Biochemist: How does a small helical protein grip a surface of strands and loops where greasy, aromatic side chains lie among charged ones? That is the problem posed by the autoproteolytic subunit of translesion error-prone DNA polymerase V from Alphaproteobacteria.

The target is: MELRALQPCVIVAVEAVVSAGFPSPAGDYAEGRIDLTDTLVPHPSASFTLRISGHSMTGAGIHDGDLAIVDRSLTARHDDVVVAAVDGELLCKRLVIQRGRTRLAPDCDDRAYTAIDVTDHPGFAIWGVVTATIRFHRR

The starting minibinder, of 86 residues, is: PKGPLNPRQEEAQQIMLQMLENGMQLIRAQKSLDPAFRADLVAKLEESAQKLREAGADDFSRILNEAPDKHFELMKEFDQAVRASQ

Backbone model:
Amino acid sequence: MELRALQPCVIVAVEAVVSAGFPSPAGDYAEGRIDLTDTLVPHPSASFTLRISGHSMTGAGIHDGDLAIVDRSLTARHDDVVVAAVDGELLCKRLVIQRGRTRLAPDCDDRAYTAIDVTDHPGFAIWGVVTATIRFHRR
Amino acid sequence: PKGPLNPRQEEAQQIMLQMLENGMQLIRAQKSLDPAFRADLVAKLEESAQKLREAGADDFSRILNEAPDKHFELMKEFDQAVRASQ
Repeated sequence: MELRALQPCVIVAVEAVVSAGFPSPAGDYAEGRIDLTDTLVPHPSASFTLRISGHSMTGAGIHDGDLAIVDRSLTARHDDVVVAAVDGELLCKRLVIQRGRTRLAPDCDDRAYTAIDVTDHPGFAIWGVVTATIRFHRR
Repeated sequence: PKGPLNPRQEEAQQIMLQMLENGMQLIRAQKSLDPAFRADLVAKLEESAQKLREAGADDFSRILNEAPDKHFELMKEFDQAVRASQ
């Protein structure tokens, strides 16, 4: 296990649009710099990453194998994607707060996934808010 | 005697232990802070880690739910000290 110090990661930012449907001429390029660490992890001591497993959040664009960036300094709100513990097991779900009820809901088309009512549930704790996910297209 | 954790609970345990260890290493590396202060914060994180390692299935959920808040409060205290030292 190795702890890496959080450091700036500055890369060249290219402002261009690449069409997925039709070939187009390359647009004008503007060369700049972006600090990926500062952009993705604004609160590093309050943040951590987790690997997503399963398919219950595909409606939020979160897929099996994605890396989630989780920020504990944020107060979770209705409609946030959260990482939460329920009875000692970690889940990544959409937080739904309606009519005095709190639920952890899937966000996908598969009706086999069902919401969990966690209103006053003693085994429920929010670990943090998912602020970004990273999907790797190379293994 | 406490019962064994199921695989999902073991996964959650290992993730939280890794977060606690990462916090301890960050604190140890911050040489701008008083060594006694750093040692105190590390000891508190280690206490939380040990409690989590010792948890069995019957109290694991409660102990696991306490650990993230304790981690956050200690890391917040660390961050405030770093900012005050600048």

Structural biologist: All structures and outcomes here are computed, with no experimental check. Initially, the binder's first helix lies against target F48, L50, L90 and W127, while its third reaches from target D87 and G88 past R72 to S45. Each mutant is compared with the template, meaning the best design so far.

Biochemist: Would M24I, K76G and D79E together raise or lower binding?

Structural biologist: Raise it greatly, by prediction, so this mutant becomes the template. In helix 3, E79 keeps the hydrogen bond to target S45 and now rests against it too, perhaps through its longer reach. G76 grazes that serine, while position 24 stays off the interface. The binder repositions, and its Q9 hydrogen-bonds to the target's D87 backbone. No single replacement can take the credit.

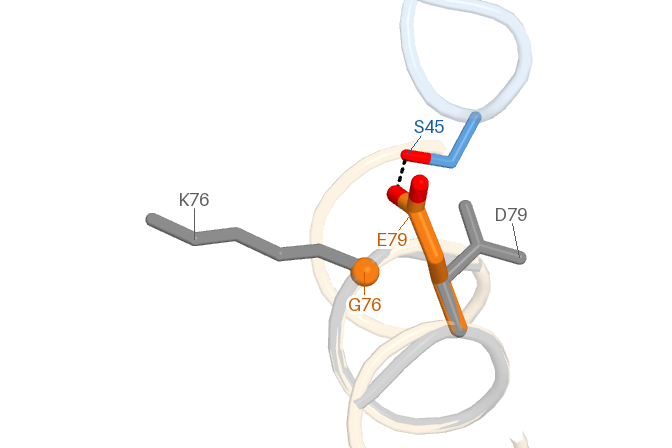
D79E and K76G near target S45, with the old binder overlaid on the new pose, old side chains gray, new ones orange and target residues blue. Only one of the repeated predictions is pictured each time, with dashes for its possible hydrogen bonds; the text goes by what most predictions agree on, which may be fewer bonds.

Biochemist: Gain, loss or no change from F60M, F72V and E79Q?

Structural biologist: A large predicted loss, with no reliable placement of the binder. In the template, F60 covers target G88, F72 meets target S45, A46, F48 and R72, and E79 hydrogen-bonds to target S45. Removing both rings plausibly costs helix 3 too much buried surface.

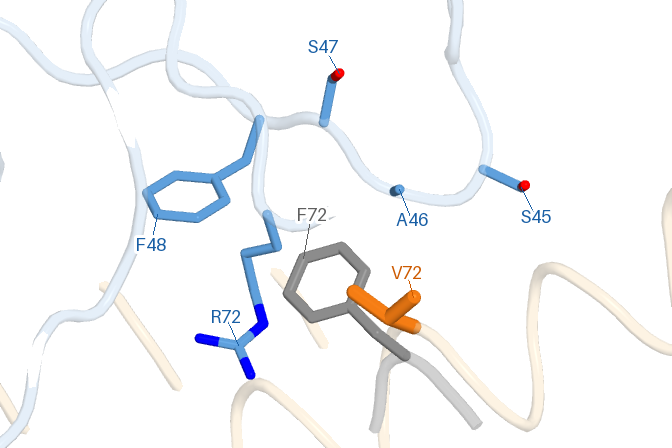
F72V beside target S45, A46, F48 and R72.

Biochemist: Would a mutant with R8A, Q18R and E79M be preferred?

Structural biologist: No, the template is predicted to bind better. In helix 1, A8 still touches target E89, and neither residue at 18 makes lasting contact. M79 stays against target S45 but loses the hydrogen bond, which may contribute.

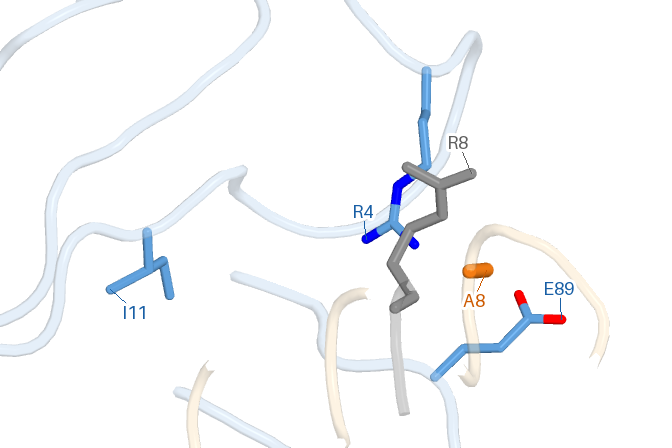
R8A with target R4, I11 and E89.

Biochemist: Should Q14N, L64F and D69A raise or lower binding?

Structural biologist: Lower it sharply, in the prediction, and no dependable complex emerges. Template Q14 is outside the interface, but L64 sits against target G88 and W127, and D69 pairs with target R72. Alanine cannot form that salt bridge, and phenylalanine may be too bulky.

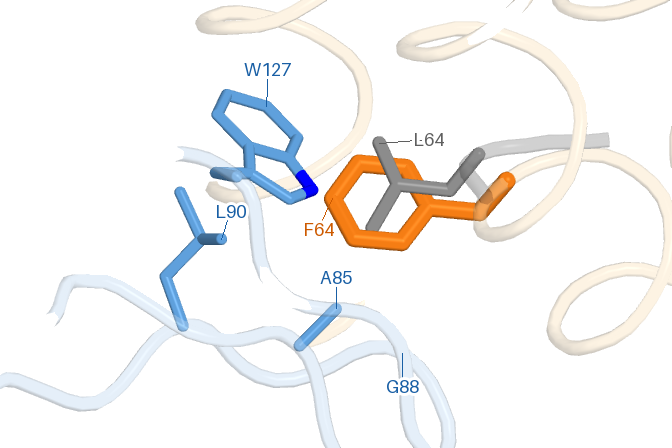
L64F among target A85, G88, L90 and W127.

Biochemist: Is F72L with E79M a gain, a loss or neither?

Structural biologist: A large computed loss. L72 retains target A46 and R72 but gives up S45 and F48, suggesting that leucine cannot span what the ring does. M79 adds contact with target V18 but drops its hydrogen bond, and binder Q9 and S61 lose theirs to the target backbone.

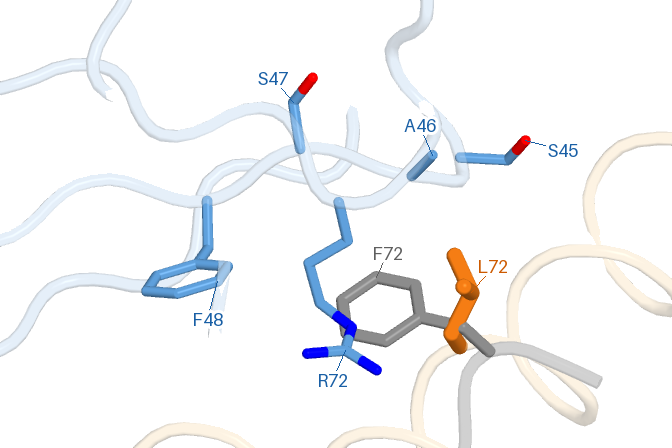
F72L beside target S45, A46, F48 and R72.

Biochemist: Would Q18W, L64F and F72L beat the template?

Structural biologist: No, the template is expected to bind far better. The binder moves: W18 finds target F48, F64 trades target W127 for A85 and L90, and L72 touches only target S73. Binder N6 and Q9 lose their hydrogen bonds. The new contacts apparently cannot compensate.

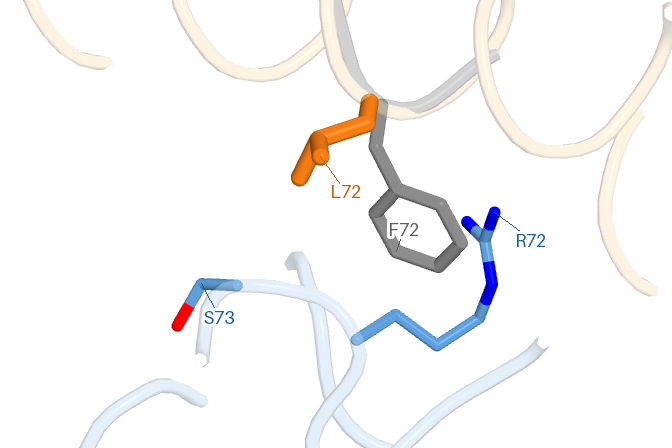
F72L near target R72 and S73, with the old binder overlaid on the new pose.

Biochemist: Which way would P68F and F78L move binding?

Structural biologist: Up, by prediction, and this mutant becomes the template. F68 keeps proline's contacts with target R72 and W127 and adds F48, plausibly filling space between the aromatic rings. Further along helix 3, L78 reaches target F22, where F78 has no regular partner. Binder N65 also gains a hydrogen bond to target W127. Either replacement, or both, could be responsible.

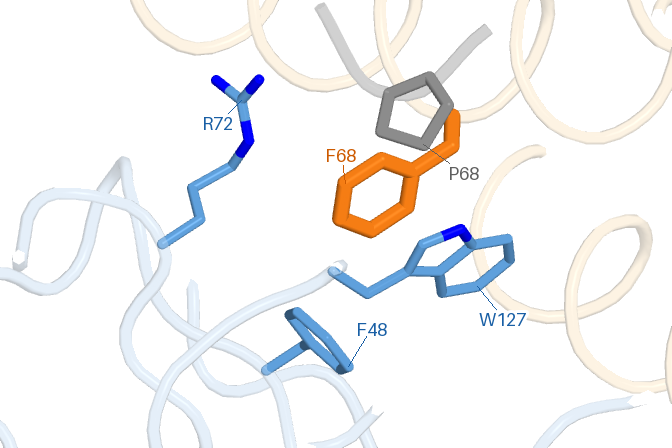
P68F with target F48, R72 and W127.

Biochemist: Gain, loss or no change from A12F, M19W and N22L?

Structural biologist: A heavy predicted loss, leaving no trustworthy binding arrangement. In the template's first helix, A12, M19 and N22 meet target L90, F48 and A16, respectively. Large rings at already occupied sites might force the helix away.

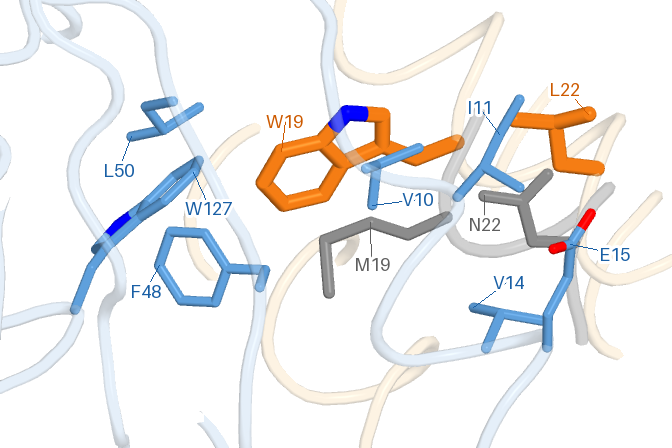
M19W and N22L near target V14, F48, L50 and W127.

Biochemist: Would L26Q with M75R be preferred?

Structural biologist: No; neither design is predicted to bind better, so the template stays. Q26 gives up leucine's hydrophobic contacts with target V18 and F22. With the binder repositioned, R75 replaces methionine's faint contacts with a salt bridge to target E15 and hydrogen bonds to the target's P44 and S47 backbone. These effects may cancel.

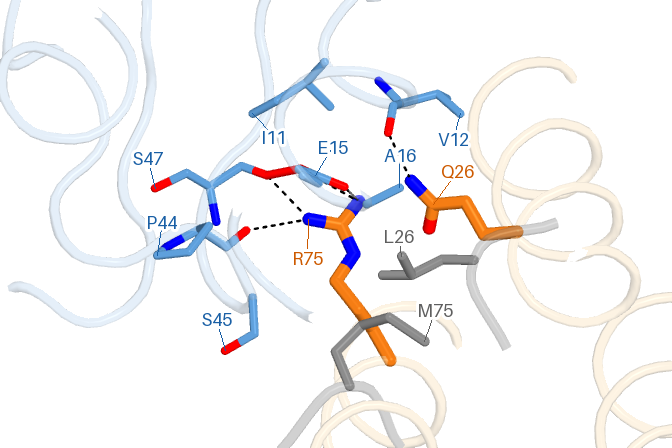
M75R and L26Q near target E15, A16, P44 and S47.

Biochemist: Would N6S, L26V and F68K strengthen or weaken binding?

Structural biologist: Weaken it greatly, as modelled. S6 loses the hydrogen bond to target E89, V26 leaves target V18 and F22, and K68 retains only target W127. Binder D69's salt bridge also disappears. A positive charge probably suits this aromatic patch beside target R72 poorly, though its effect is not isolated.

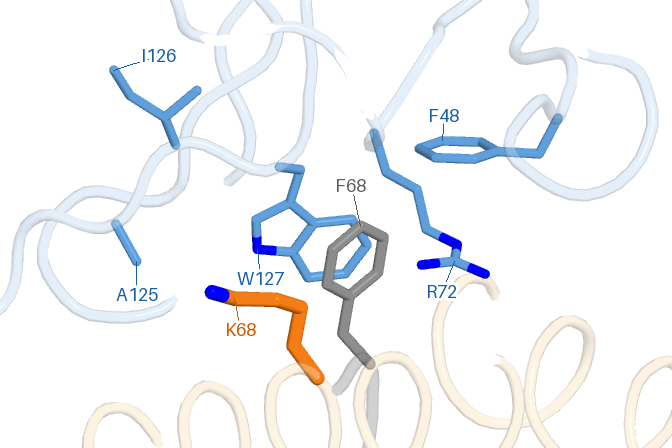
F68K with target F48, R72 and W127.

Biochemist: Do Q9E, I15V and M19W bring a gain, a loss or no change?

Structural biologist: A large predicted loss. E9 lacks the amide donor for the target's D87 backbone, and V15 loses isoleucine's contacts with target V12, V14 and L90. W19 spreads beyond target F48 to neighbours including L50 and W127, but the binder shifts and its M16 leaves that tryptophan. The extra bulk may displace helix 1.

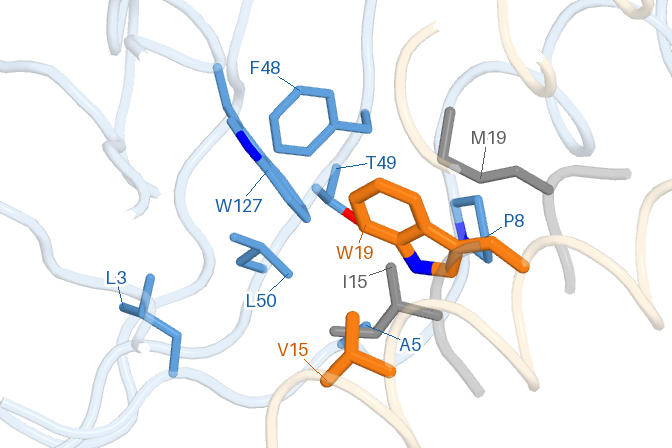
M19W and I15V near target A5, F48, L50 and W127.

Biochemist: Would the L33V, E54A and F68M mutant be favored?

Structural biologist: No, predicted binding is about equal, and the template stands. Positions 33, in a loop, and 54, in helix 2, remain off the interface. M68 meets target F48, R72 and W127 just as F68 does, suggesting that a sizeable hydrophobic side chain suffices without a ring.

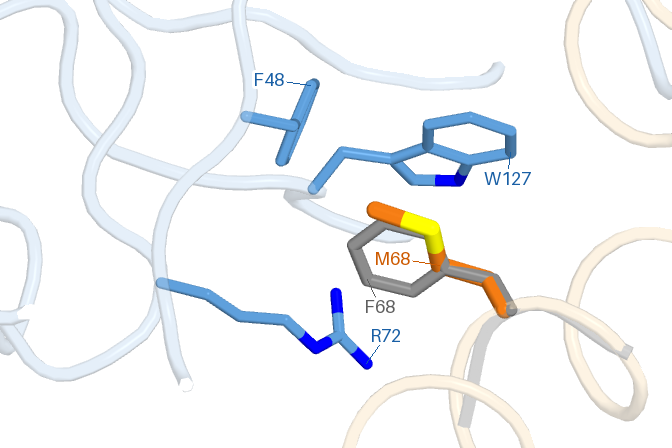
F68M with target F48, R72 and W127.

Biochemist: Should I15V and M19V raise or lower binding?

Structural biologist: Lower it, the prediction says. V15 keeps target L90 but loses V12 and V14, V19 no longer reaches target F48, and the binder settles differently. Valine is probably too short at one or both sites, and it is also a poorer helix former.

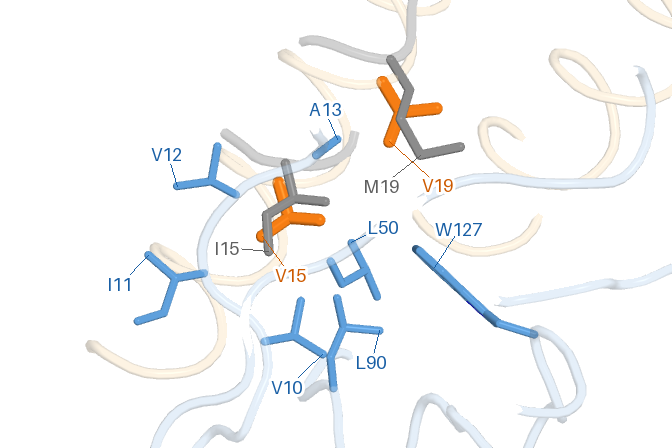
I15V and M19V near target V12, L50, L90 and W127.

Biochemist: Gain, loss or no change from G3I and N6S?

Structural biologist: Essentially no predicted change, so neither is kept. In the binder's opening loop, position 3 remains unengaged and S6 loses the hydrogen bond to target E89, while helix 1 gains contacts with target A16 and V17. That bond seems dispensable, which points to L26V or F68K in the earlier mutant containing N6S.

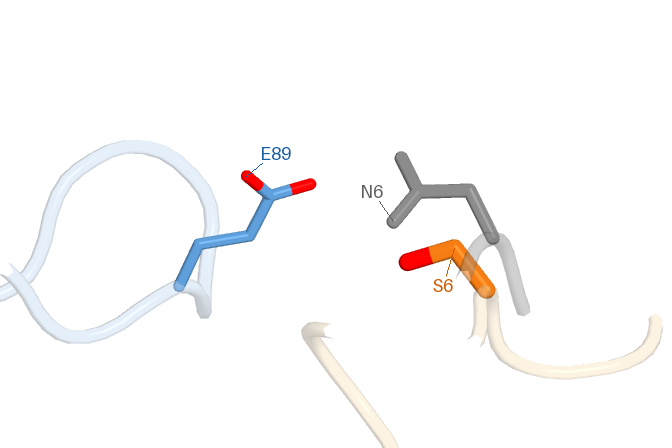
N6S beside target E89.

Biochemist: Would Q30N with L64F be preferred?

Structural biologist: No, the template's computed binding is far better. Loop residue N30 loses a glancing contact with target F22. F64 keeps target G88 and W127 and adds A85 and L90, yet binder A12 leaves target L90, and binder N6 and Q9 lose their hydrogen bonds. The ring may crowd out helix 1.

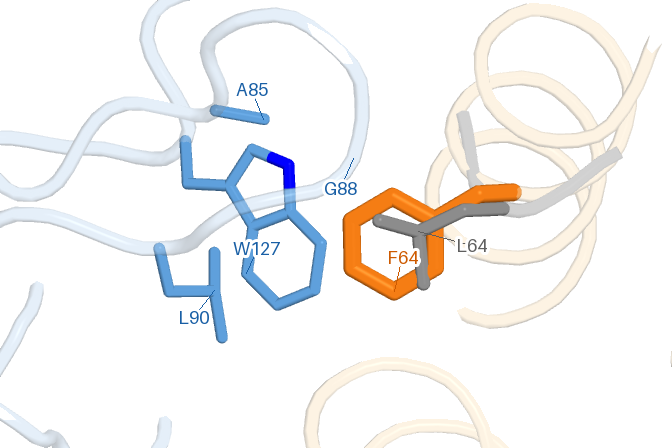
L64F among target A85, G88, L90 and W127.

Biochemist: Would M16Y and N22S raise or lower binding?

Structural biologist: Lower it steeply, by prediction. Y16 loses methionine's contact with target W127, and S22 leaves target A16, only brushing E15. The hydrogen bonds from binder N6 and Q9 vanish too. Flexible methionine may fit against the tryptophan where rigid tyrosine cannot.

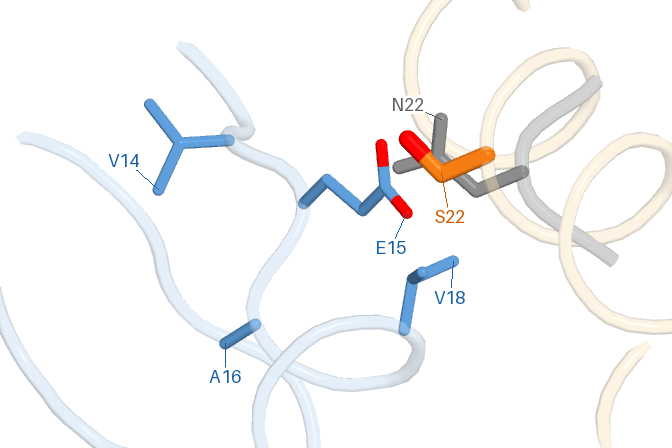
N22S near target V14, E15, A16 and V18.

Biochemist: Which design comes out best overall?

Structural biologist: The one carrying M24I, P68F, K76G, F78L and D79E. It is predicted to bind far better than the start, with a confidently modelled interface.

Its sequence is: PKGPLNPRQEEAQQIMLQMLENGIQLIRAQKSLDPAFRADLVAKLEESAQKLREAGADDFSRILNEAFDKHFELMGELEQAVRASQ

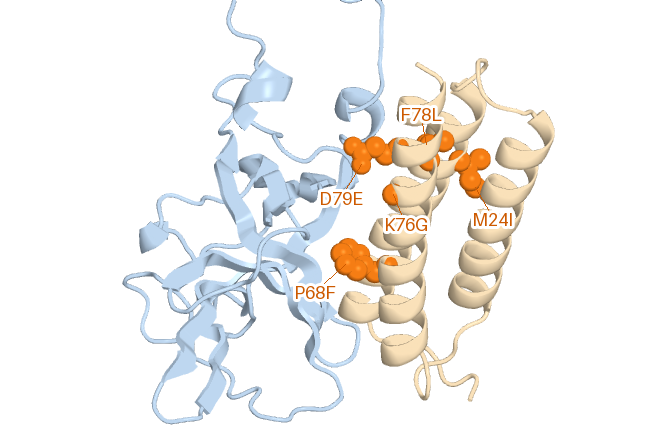
The final complex, with the target pale blue, the binder pale orange and side chains that differ from the start as orange spheres.

Biochemist: So what does this target want from a binder?

Structural biologist: The predictions favor closely fitted hydrophobic contact around target F48, L90 and W127, although grouped replacements make each position's role an inference. On the binder's first helix, that means a small residue at 12, isoleucine at 15 and flexible methionines at 16 and 19. On its third, it means leucine at 64, phenylalanine or methionine at 68 and phenylalanine at 72, with leucine at 78 reaching target F22.

Around that core, they favor polar partners: binder Q9 for the target's D87 backbone, D69 for target R72 and E79 for target S45. The replacements to avoid, all seen only in mutants predicted to bind worse, include valine at 15, valine or tryptophan at 19, tyrosine at 16, phenylalanine at 64, lysine at 68 and smaller aliphatic side chains at 72.